# An antibody Fv against an XRE family regulator

The most distinctive residue of this site had no side chain: a loop glycine, whose bare backbone let an antibody tryptophan and asparagine lie close against it. It belonged to the target, an XRE family transcriptional regulator from Bacillota.

Target sequence: MRNNLRNVRIEKGFKDVEELAGLLGISASYYYKIEQGKRTPSINLAKNIADELDHTVDELFFNNKLDVSSRCQGQSITKEVI

Starting Fv: VH: QVQLVQSGAEVKKPGSSVKVSCKASGGTLSGSPISWVRQAPGQGLEWMGWINADDGSTNYAQKFQGRVIITADESSNTAYMELNSLKSEDTAVYYCAKRDIDDIDFSSYDFYRATDIWGQGTMVTVSS VL: DIVLTQTPLSLPVSLGDQASISCRSSQSLLFSNGKTYLHWYLQKPGQSPKLLIYKVSRRASGVPDRFSGSGSGTDFTLKISRVEAEDLGVYFCSQKDPNAIYTFGAGTKLELK

In silico complex, binder last:
Amino acid sequence: MRNNLRNVRIEKGFKDVEELAGLLGISASYYYKIEQGKRTPSINLAKNIADELDHTVDELFFNNKLDVSSRCQGQSITKEVI
Amino acid sequence: QVQLVQSGAEVKKPGSSVKVSCKASGGTLSGSPISWVRQAPGQGLEWMGWINADDGSTNYAQKFQGRVIITADESSNTAYMELNSLKSEDTAVYYCAKRDIDDIDFSSYDFYRATDIWGQGTMVTVSS
Amino acid sequence: DIVLTQTPLSLPVSLGDQASISCRSSQSLLFSNGKTYLHWYLQKPGQSPKLLIYKVSRRASGVPDRFSGSGSGTDFTLKISRVEAEDLGVYFCSQKDPNAIYTFGAGTKLELK
Repeated sequence: MRNNLRNVRIEKGFKDVEELAGLLGISASYYYKIEQGKRTPSINLAKNIADELDHTVDELFFNNKLDVSSRCQGQSITKEVI
Repeated sequence: QVQLVQSGAEVKKPGSSVKVSCKASGGTLSGSPISWVRQAPGQGLEWMGWINADDGSTNYAQKFQGRVIITADESSNTAYMELNSLKSEDTAVYYCAKRDIDDIDFSSYDFYRATDIWGQGTMVTVSS
Repeated sequence: DIVLTQTPLSLPVSLGDQASISCRSSQSLLFSNGKTYLHWYLQKPGQSPKLLIYKVSRRASGVPDRFSGSGSGTDFTLKISRVEAEDLGVYFCSQKDPNAIYTFGAGTKLELK
């Protein structure tokens, strides 16, 4: 189980996986398997998941402690802004 | 960086079918959907559908449902769009396109930046 | 399907002008996640379209800061603060709905007076 991924999905308002899976262009079943740890996403899919959830791949897929304070500003700034 | 290279131009008769290929090089088809978009001469862009190579999921525009089949072959890193029962109004340039997310650092709270990758286009002419 | 209406269809300008292009959707593009999947493309003659702006206001890689996007709900705007020769071409808005269905506006041709 990828607990960070699941917790962030719910926090971002995707209590129903179907909406997030639809935005990613995958089935809900495939997404659940990723969240359960039964499938490893490709690096590009992991990046797309991270982008939709406004988190880094490290935050969602690795056992790092989440720092939600920088994300609470509501900034999803592209690289050209920095 | 991924590049999308499409098959060459085709001339088809009404009622026939066309299958356009879109090969990814320098990267992979997986991770995000590959869309097919067409543009009739002098006209705007029209989305046809997408496939995600990760799980084979597809979605088609209602206008093309029943006439379009989009597939992907991961072993050859190639997506295909087949359009059946061709009519003269299907004369267009057909594009494949994929959105990628660039990142700087997987270990930080940095921001991702999107970019698009489009194939060069494939002219399909439907005439008697 | 969601219909995107662009105005104007043709926008003649002089180099150095500010340009503003409108895209209006037939229904709100606000998702339950608070995001809006409204994008802008530029297509130059003989070329494939290129992404300029995604998710309303985010600039794609390599896009100069004279391009900006804004809007919410059903009304969206692309602005070019100082038009340069390389900015000429046809601008399209596009959107992704919650079922990942995409539609495009009809385009706005930015051309010299």

Every structure and every effect on binding described here was predicted by computation, not measured. Antibody residues carry H: or L: for the heavy or light chain and are numbered sequentially along each; target residues have no prefix.

Initially, CDR-H2 covered that glycine, Gly25, and reached Tyr30. CDR-H3 lay against Lys47 and Asp51, while the light chain gathered around Leu23 and Glu52. Each step mutated the template, the best design up to that point.

## CDR-H2 and the long CDR-H3 loop

Step 1 made H:p.Ser57Leu + H:p.Tyr112Ser. The serine grazed Gly25 to Ser27; the tyrosine rested on Ala50, Asp51 and Thr56 and hydrogen-bonded to the Val57 backbone. Predicted affinity was essentially unchanged, and the template stayed. H:Leu57 packed against Ile26 while H:Ser112 lost contact, so a gain may have offset a loss.

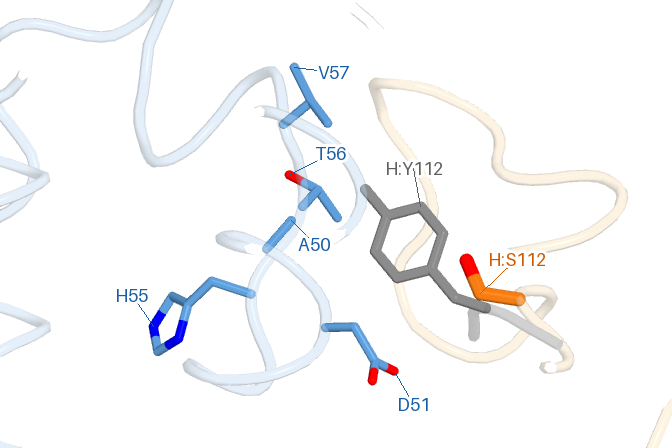
H:p.Tyr112Ser, old side chain gray and new orange, with target residues including Ala50, Asp51 and Val57 in blue. In every panel, a dashed line is a polar contact in that particular model; the text counts only contacts that most of the models share.

Step 2, H:p.Ser57Gln + H:p.Tyr109Ile, changed the same serine and a CDR-H3 tyrosine whose backbone bonded to Arg71. Predicted affinity decreased. H:Gln57 reached Ile26 and the Ser27 backbone, but H:Ile109 found no lasting partner, which perhaps cost more than the glutamine added.

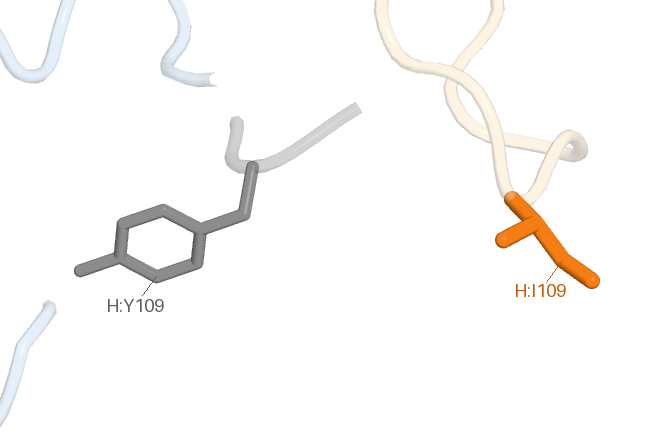
H:p.Tyr109Ile, with the old binder superposed on the new pose and no target residue near enough to draw.

In step 3, H:p.Gly31Ala + H:p.Phe106Ile + H:p.Asp110Tyr replaced a CDR-H1 glycine whose backbone bonded to Asn48, a phenylalanine without steady contact, and an aspartate brushing Arg71. Predicted affinity decreased sharply. The complex could not be placed reliably; crowding at the glycine was one possible cause among the three changes.

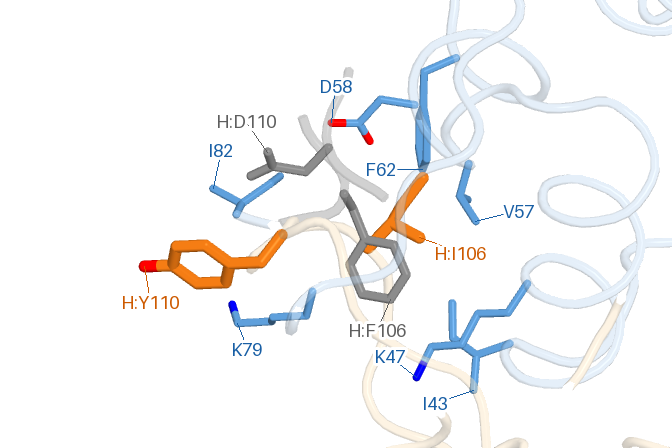
H:p.Phe106Ile + H:p.Asp110Tyr on the earlier pose, with Ile43, Lys47, Val57 and Lys79.

## The aromatic residues of CDR-L1

Step 4 combined H:p.Phe111Gln + L:p.Tyr37Asn. The phenylalanine only skimmed Arg71, whereas the tyrosine lay against Leu23 and Glu52 and hydrogen-bonded to the latter. A decrease in predicted affinity followed. No dependable pose emerged, but asparagine was probably too short to do both of the tyrosine's jobs.

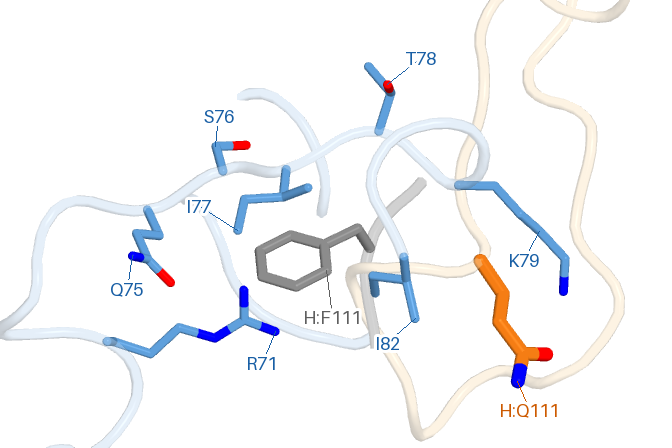
H:p.Phe111Gln on the earlier pose, near Arg71, Gln75 and Ile77.

Step 5, H:p.Ser57Ile + L:p.Phe31Tyr, altered the serine beside the Gly25 loop and a ring resting on Leu23. Predicted affinity decreased. With the geometry uncertain, either a branched side chain near the loop or a hydroxyl near the leucine could have been responsible.

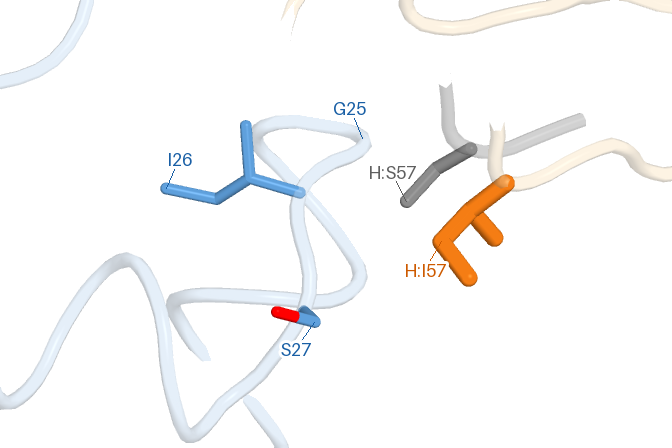
H:p.Ser57Ile beside Gly25, Ile26 and Ser27.

## The CDR-H2 aspartates at Tyr30

Step 6 made H:p.Asp55Tyr + H:p.Tyr112Phe. The aspartate touched Ile26 and Tyr30 and bonded to the Ser27 backbone; the tyrosine bonded to the Val57 backbone. The decrease in predicted affinity was large, and the new contacts were unresolved. Since step 1 had tolerated a more drastic change at H:Tyr112, the aspartate was the likelier cause.

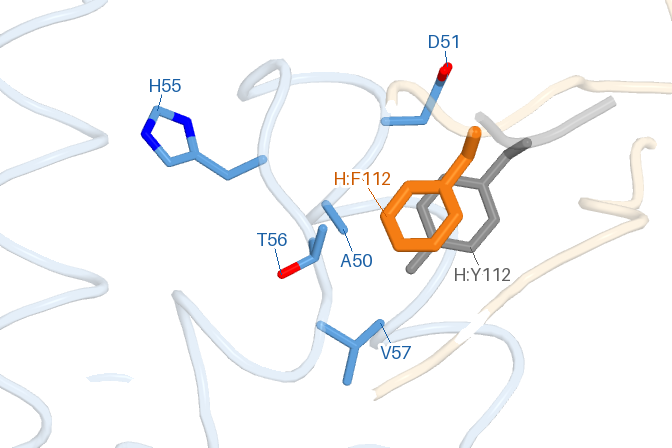
H:p.Tyr112Phe near Ala50, Asp51, Thr56 and Val57.

Step 7 was H:p.Asp54Leu + H:p.Ser57Arg + H:p.Ile104Val. H:Asp54 met Tyr30 through packing and its own backbone, the serine grazed the Gly25 loop, and the isoleucine had no steady partner. Predicted affinity decreased steeply, leaving no trustworthy pose. Leucine and arginine may have been poor fits for a compact, acidic turn.

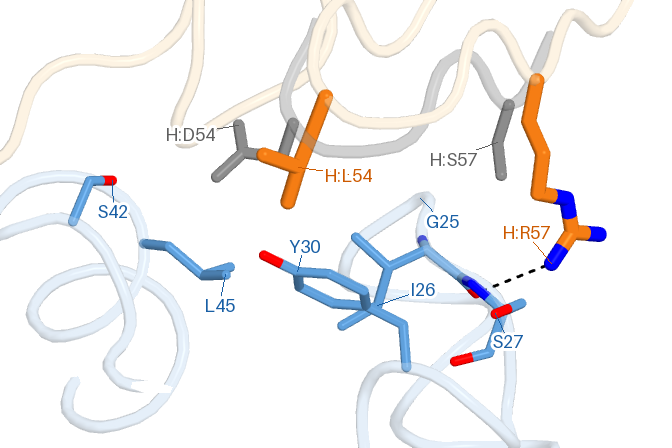
H:p.Asp54Leu + H:p.Ser57Arg with Ser27, Tyr30, Ser42 and Leu45.

Step 8, H:p.Asp55Phe + L:p.Tyr54Gln, changed the aspartate bonded to Ser27 and a framework tyrosine without lasting contact. Predicted affinity decreased greatly. Although the arrangement was unclear, both aromatic replacements of H:Asp55 had now accompanied large losses, suggesting that the target backbone favored a small hydrogen-bond acceptor there.

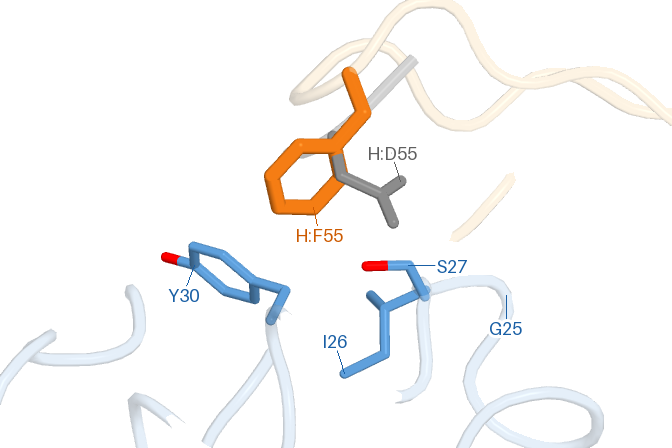
H:p.Asp55Phe beside Gly25, Ile26, Ser27 and Tyr30.

## Around the Lys47 helix

Step 9 introduced H:p.Ile101Leu + L:p.Phe31Ala + L:p.Pro98Thr. The isoleucine lay on Lys47 and Asp51, the phenylalanine on Leu23, and the CDR-L3 proline made no steady contact. Predicted affinity increased, and all three mutations entered the template.

The pose shifted. H:Leu101 packed against Asn44 and Asn48, its backbone bonding to Lys47, and L:Thr98 settled on Glu19, which L:Ala31 only brushed. H:Arg99 engaged Asn48 and Asp51, H:Asp54 reached Leu45, and H:Tyr112 left Thr56. Better seating on the helix plausibly explained the gain, though no single mutation could be credited.

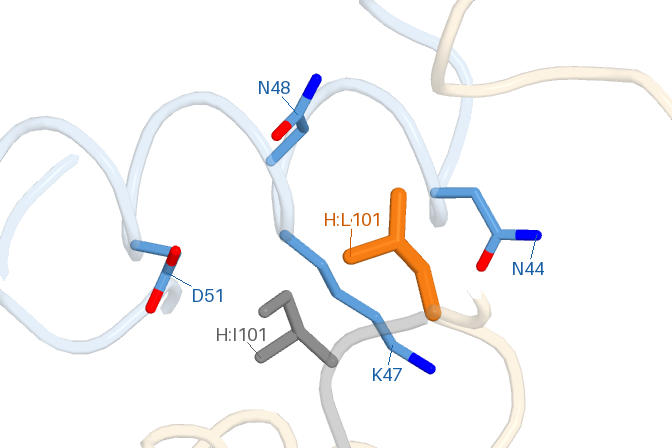
H:p.Ile101Leu among Asn44, Lys47, Asn48 and Asp51.

Step 10, H:p.Gly31Leu + H:p.Leu101Gln, replaced two partners of Asn48, the leucine also touching Asn44 and Lys47. Predicted affinity decreased markedly, and the Fv had no well-defined placement. Added bulk at the glycine or lost hydrophobic packing could have unseated it.

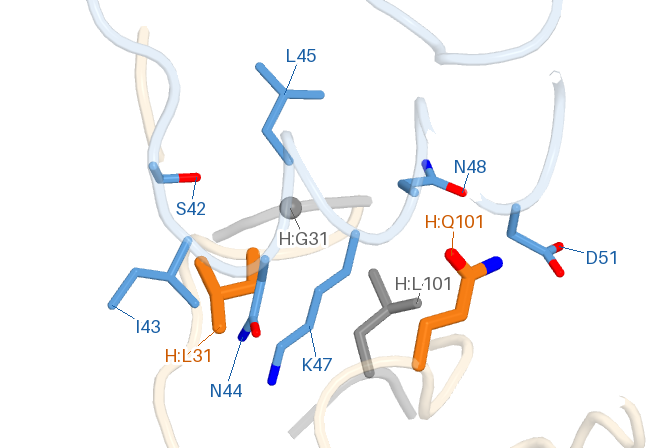
H:p.Gly31Leu + H:p.Leu101Gln on the earlier pose, with Asn44, Leu45, Lys47 and Asn48.

Step 11 made H:p.Gly31Thr + H:p.Asp102Thr + L:p.Lys96Gln. The glycine bonded to Asn48, the aspartate skimmed Asn44 and Lys47, and the lysine bonded to the Leu23 backbone and paired with Glu52. A large decrease in predicted affinity resulted. Contacts could not be read reliably, but glutamine lacked the charge for that salt bridge, and H:Thr31 may have crowded the helix.

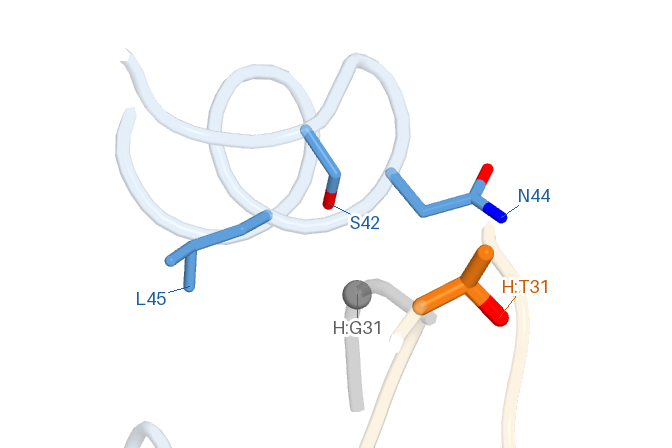
H:p.Gly31Thr near Ser42, Asn44 and Leu45.

Step 12 combined H:p.Gly31Pro + H:p.Leu101Gly + H:p.Phe106Val. The first two residues met Asn48; the phenylalanine now lay against Ile43, Lys47 and Val57, with main-chain hydrogen bonds to Val57 and Asp58. Predicted affinity decreased substantially, with no convincing pose. Proline may have distorted CDR-H1, while glycine removed the leucine's packing surface.

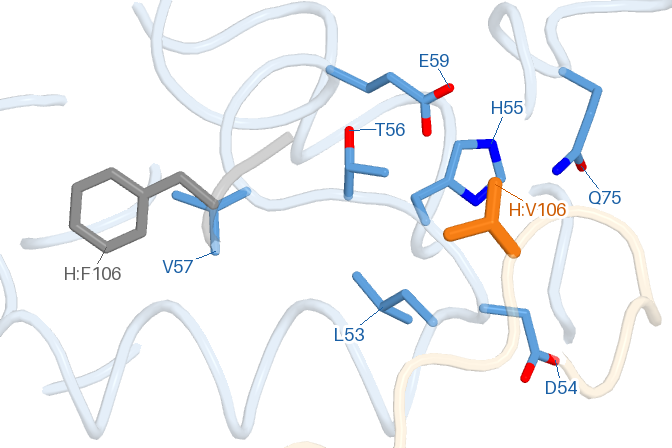
H:p.Phe106Val on the earlier pose, near His55, Thr56, Val57 and Glu59.

In step 13, H:p.Arg99Asn + H:p.Asp102Gln replaced an arginine that bonded to Asn48 and formed a salt bridge with Asp51, plus the aspartate grazing Asn44 and Lys47. Predicted affinity decreased. Neither new residue held a contact, and H:Phe106 left Ile43. Asparagine probably lacked the reach and charge needed, despite some contacts gained elsewhere.

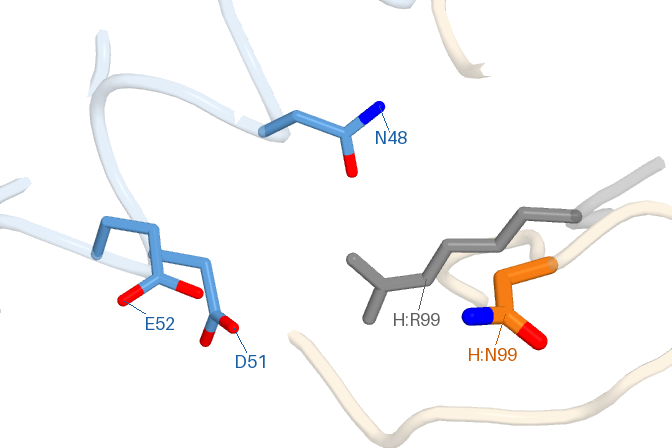
H:p.Arg99Asn with Asn48, Asp51 and Glu52.

## The backbone at Leu24 and Gly25

Step 14 was H:p.Asn52Glu + L:p.Asn33Gly. H:Asn52 hydrogen-bonded to the Leu24 and Gly25 backbone, and L:Asn33 leaned on Phe14. Predicted affinity decreased sharply. H:Glu52 touched Gly25 and Ile26 without those bonds, L:Gly33 scarcely reached Phe14, and H:Arg99 lost Asn48 and Asp51. Unlike an amide, a carboxylate cannot donate to backbone carbonyls, which may have mattered here.

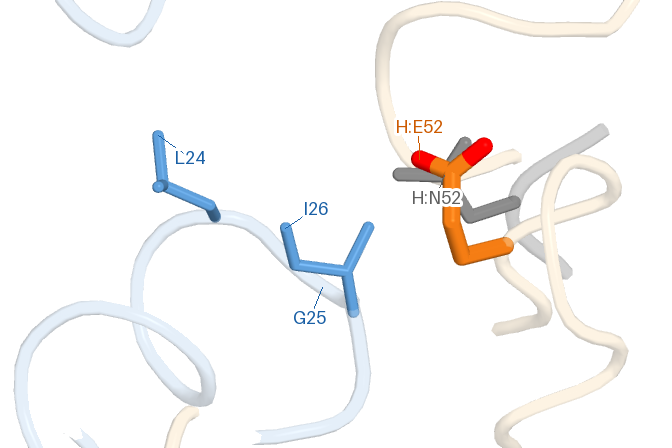
H:p.Asn52Glu beside Leu24, Gly25 and Ile26.

Step 15, H:p.Asn52Ile + H:p.Ile104Gln, changed the same backbone-binding asparagine and an isoleucine that now met Lys47 through packing and a main-chain bond. The decrease in predicted affinity was again large. The pose was indeterminate, but isoleucine, like glutamate, offered no side-chain donor, consistent with a need for the amide.

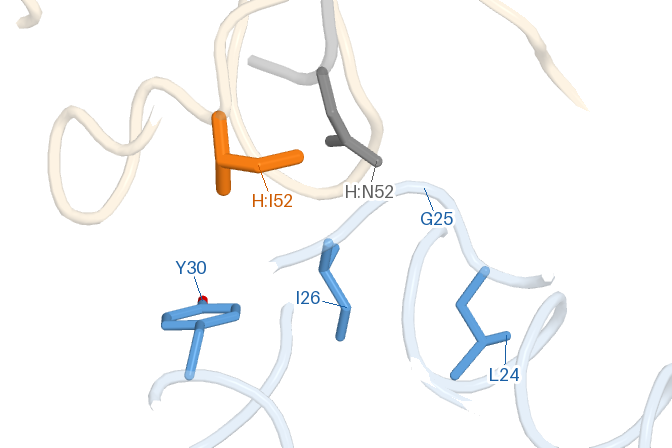
H:p.Asn52Ile with Leu24, Gly25, Ile26 and Tyr30.

Step 16 made H:p.Pro33Tyr + H:p.Asp54Gly. The CDR-H1 proline sat on Leu24; the aspartate bonded to Tyr30 and Ser42 and touched Leu45. Predicted affinity decreased steeply. No reliable structure showed why, though tyrosine may have been too large and glycine had no side chain to offer Ser42.

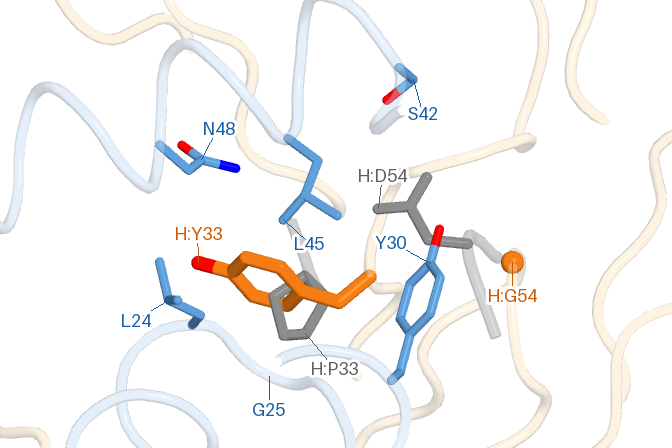
H:p.Pro33Tyr + H:p.Asp54Gly with Leu24, Tyr30, Ser42 and Leu45.

## The Val57 patch and the Ser27 edge

Step 17 introduced H:p.Phe106Ile + L:p.Thr36Ser. The phenylalanine covered Ile43, Lys47 and Val57, while the CDR-L1 threonine had no steady partner. Predicted affinity increased, and the template took both mutations.

H:Ile106 kept the same packing partners and main-chain bonds, and L:Ser36 remained unengaged. As the pose shifted, L:Lys96 gained packing on Leu23 and L:Lys35 lost its bond to the Glu52 backbone. These contacts did not clearly explain the gain. The same isoleucine had accompanied a large loss in step 3, on another template and with other mutations.

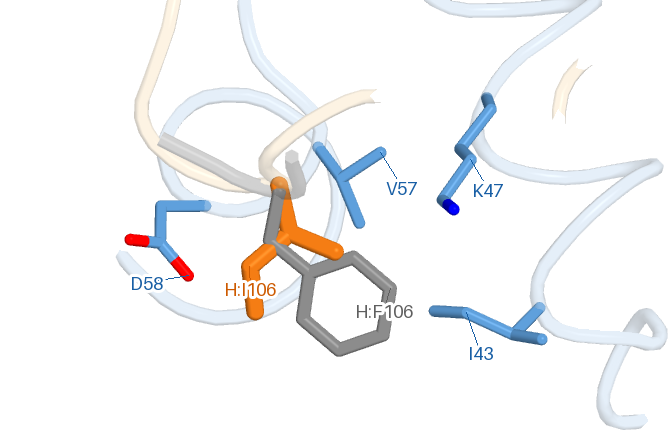
H:p.Phe106Ile among Ile43, Lys47, Val57 and Asp58.

Step 18, H:p.Ser57Ala + H:p.Ala114Gln, replaced a serine now bonded to the Ser27 backbone and a CDR-H3 alanine brushing Lys79. Predicted affinity decreased. H:Ala57 merely grazed Gly25. H:Gln114 bonded to Asp51, but the pose moved and H:Arg99 lost its Asn48 bond and its packing on Asp51, so the new bond apparently did not repay the losses.

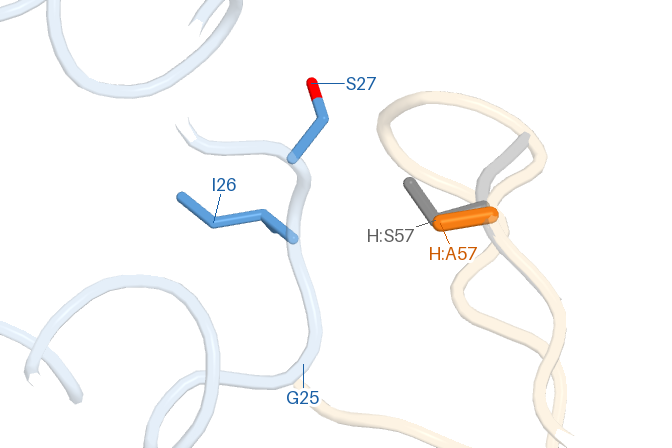
H:p.Ser57Ala beside Gly25, Ile26 and Ser27.

## The whole interface

The best design came from step 17 and carried H:p.Ile101Leu + H:p.Phe106Ile + L:p.Phe31Ala + L:p.Thr36Ser + L:p.Pro98Thr. Its predicted affinity had increased greatly over the start, and its modelled interface was moderately confident.

Final Fv: VH: QVQLVQSGAEVKKPGSSVKVSCKASGGTLSGSPISWVRQAPGQGLEWMGWINADDGSTNYAQKFQGRVIITADESSNTAYMELNSLKSEDTAVYYCAKRDLDDIDISSYDFYRATDIWGQGTMVTVSS VL: DIVLTQTPLSLPVSLGDQASISCRSSQSLLASNGKSYLHWYLQKPGQSPKLLIYKVSRRASGVPDRFSGSGSGTDFTLKISRVEAEDLGVYFCSQKDTNAIYTFGAGTKLELK

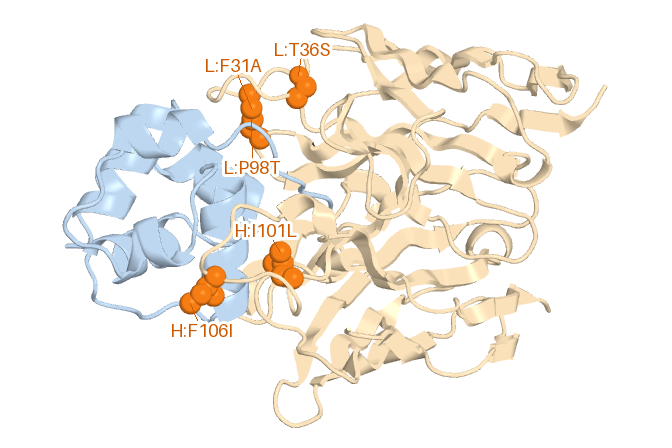
The final complex, target pale blue and binder pale orange, with side chains that differ from the start as orange spheres.

Because every step changed several residues, preferences at single positions remained inferences. From Leu24 to Tyr30, the predictions favored short polar side chains able to hydrogen-bond: H:Asn52, H:Asp54, H:Asp55 and, less strictly, H:Ser57. Along the Lys47 helix they favored H:Gly31 for close approach, the long, positive H:Arg99 at Asp51, and aliphatic packing from H:Leu101 and H:Ile106. Around Leu23 and Glu52 they favored keeping the ring and hydroxyl of L:Tyr37 and the charged amine of L:Lys96.

The predictions argued against adding a side chain at H:Gly31, putting aromatic rings at H:Asp55, removing the amide of H:Asn52, or gaining a new contact at the expense of those made by H:Arg99.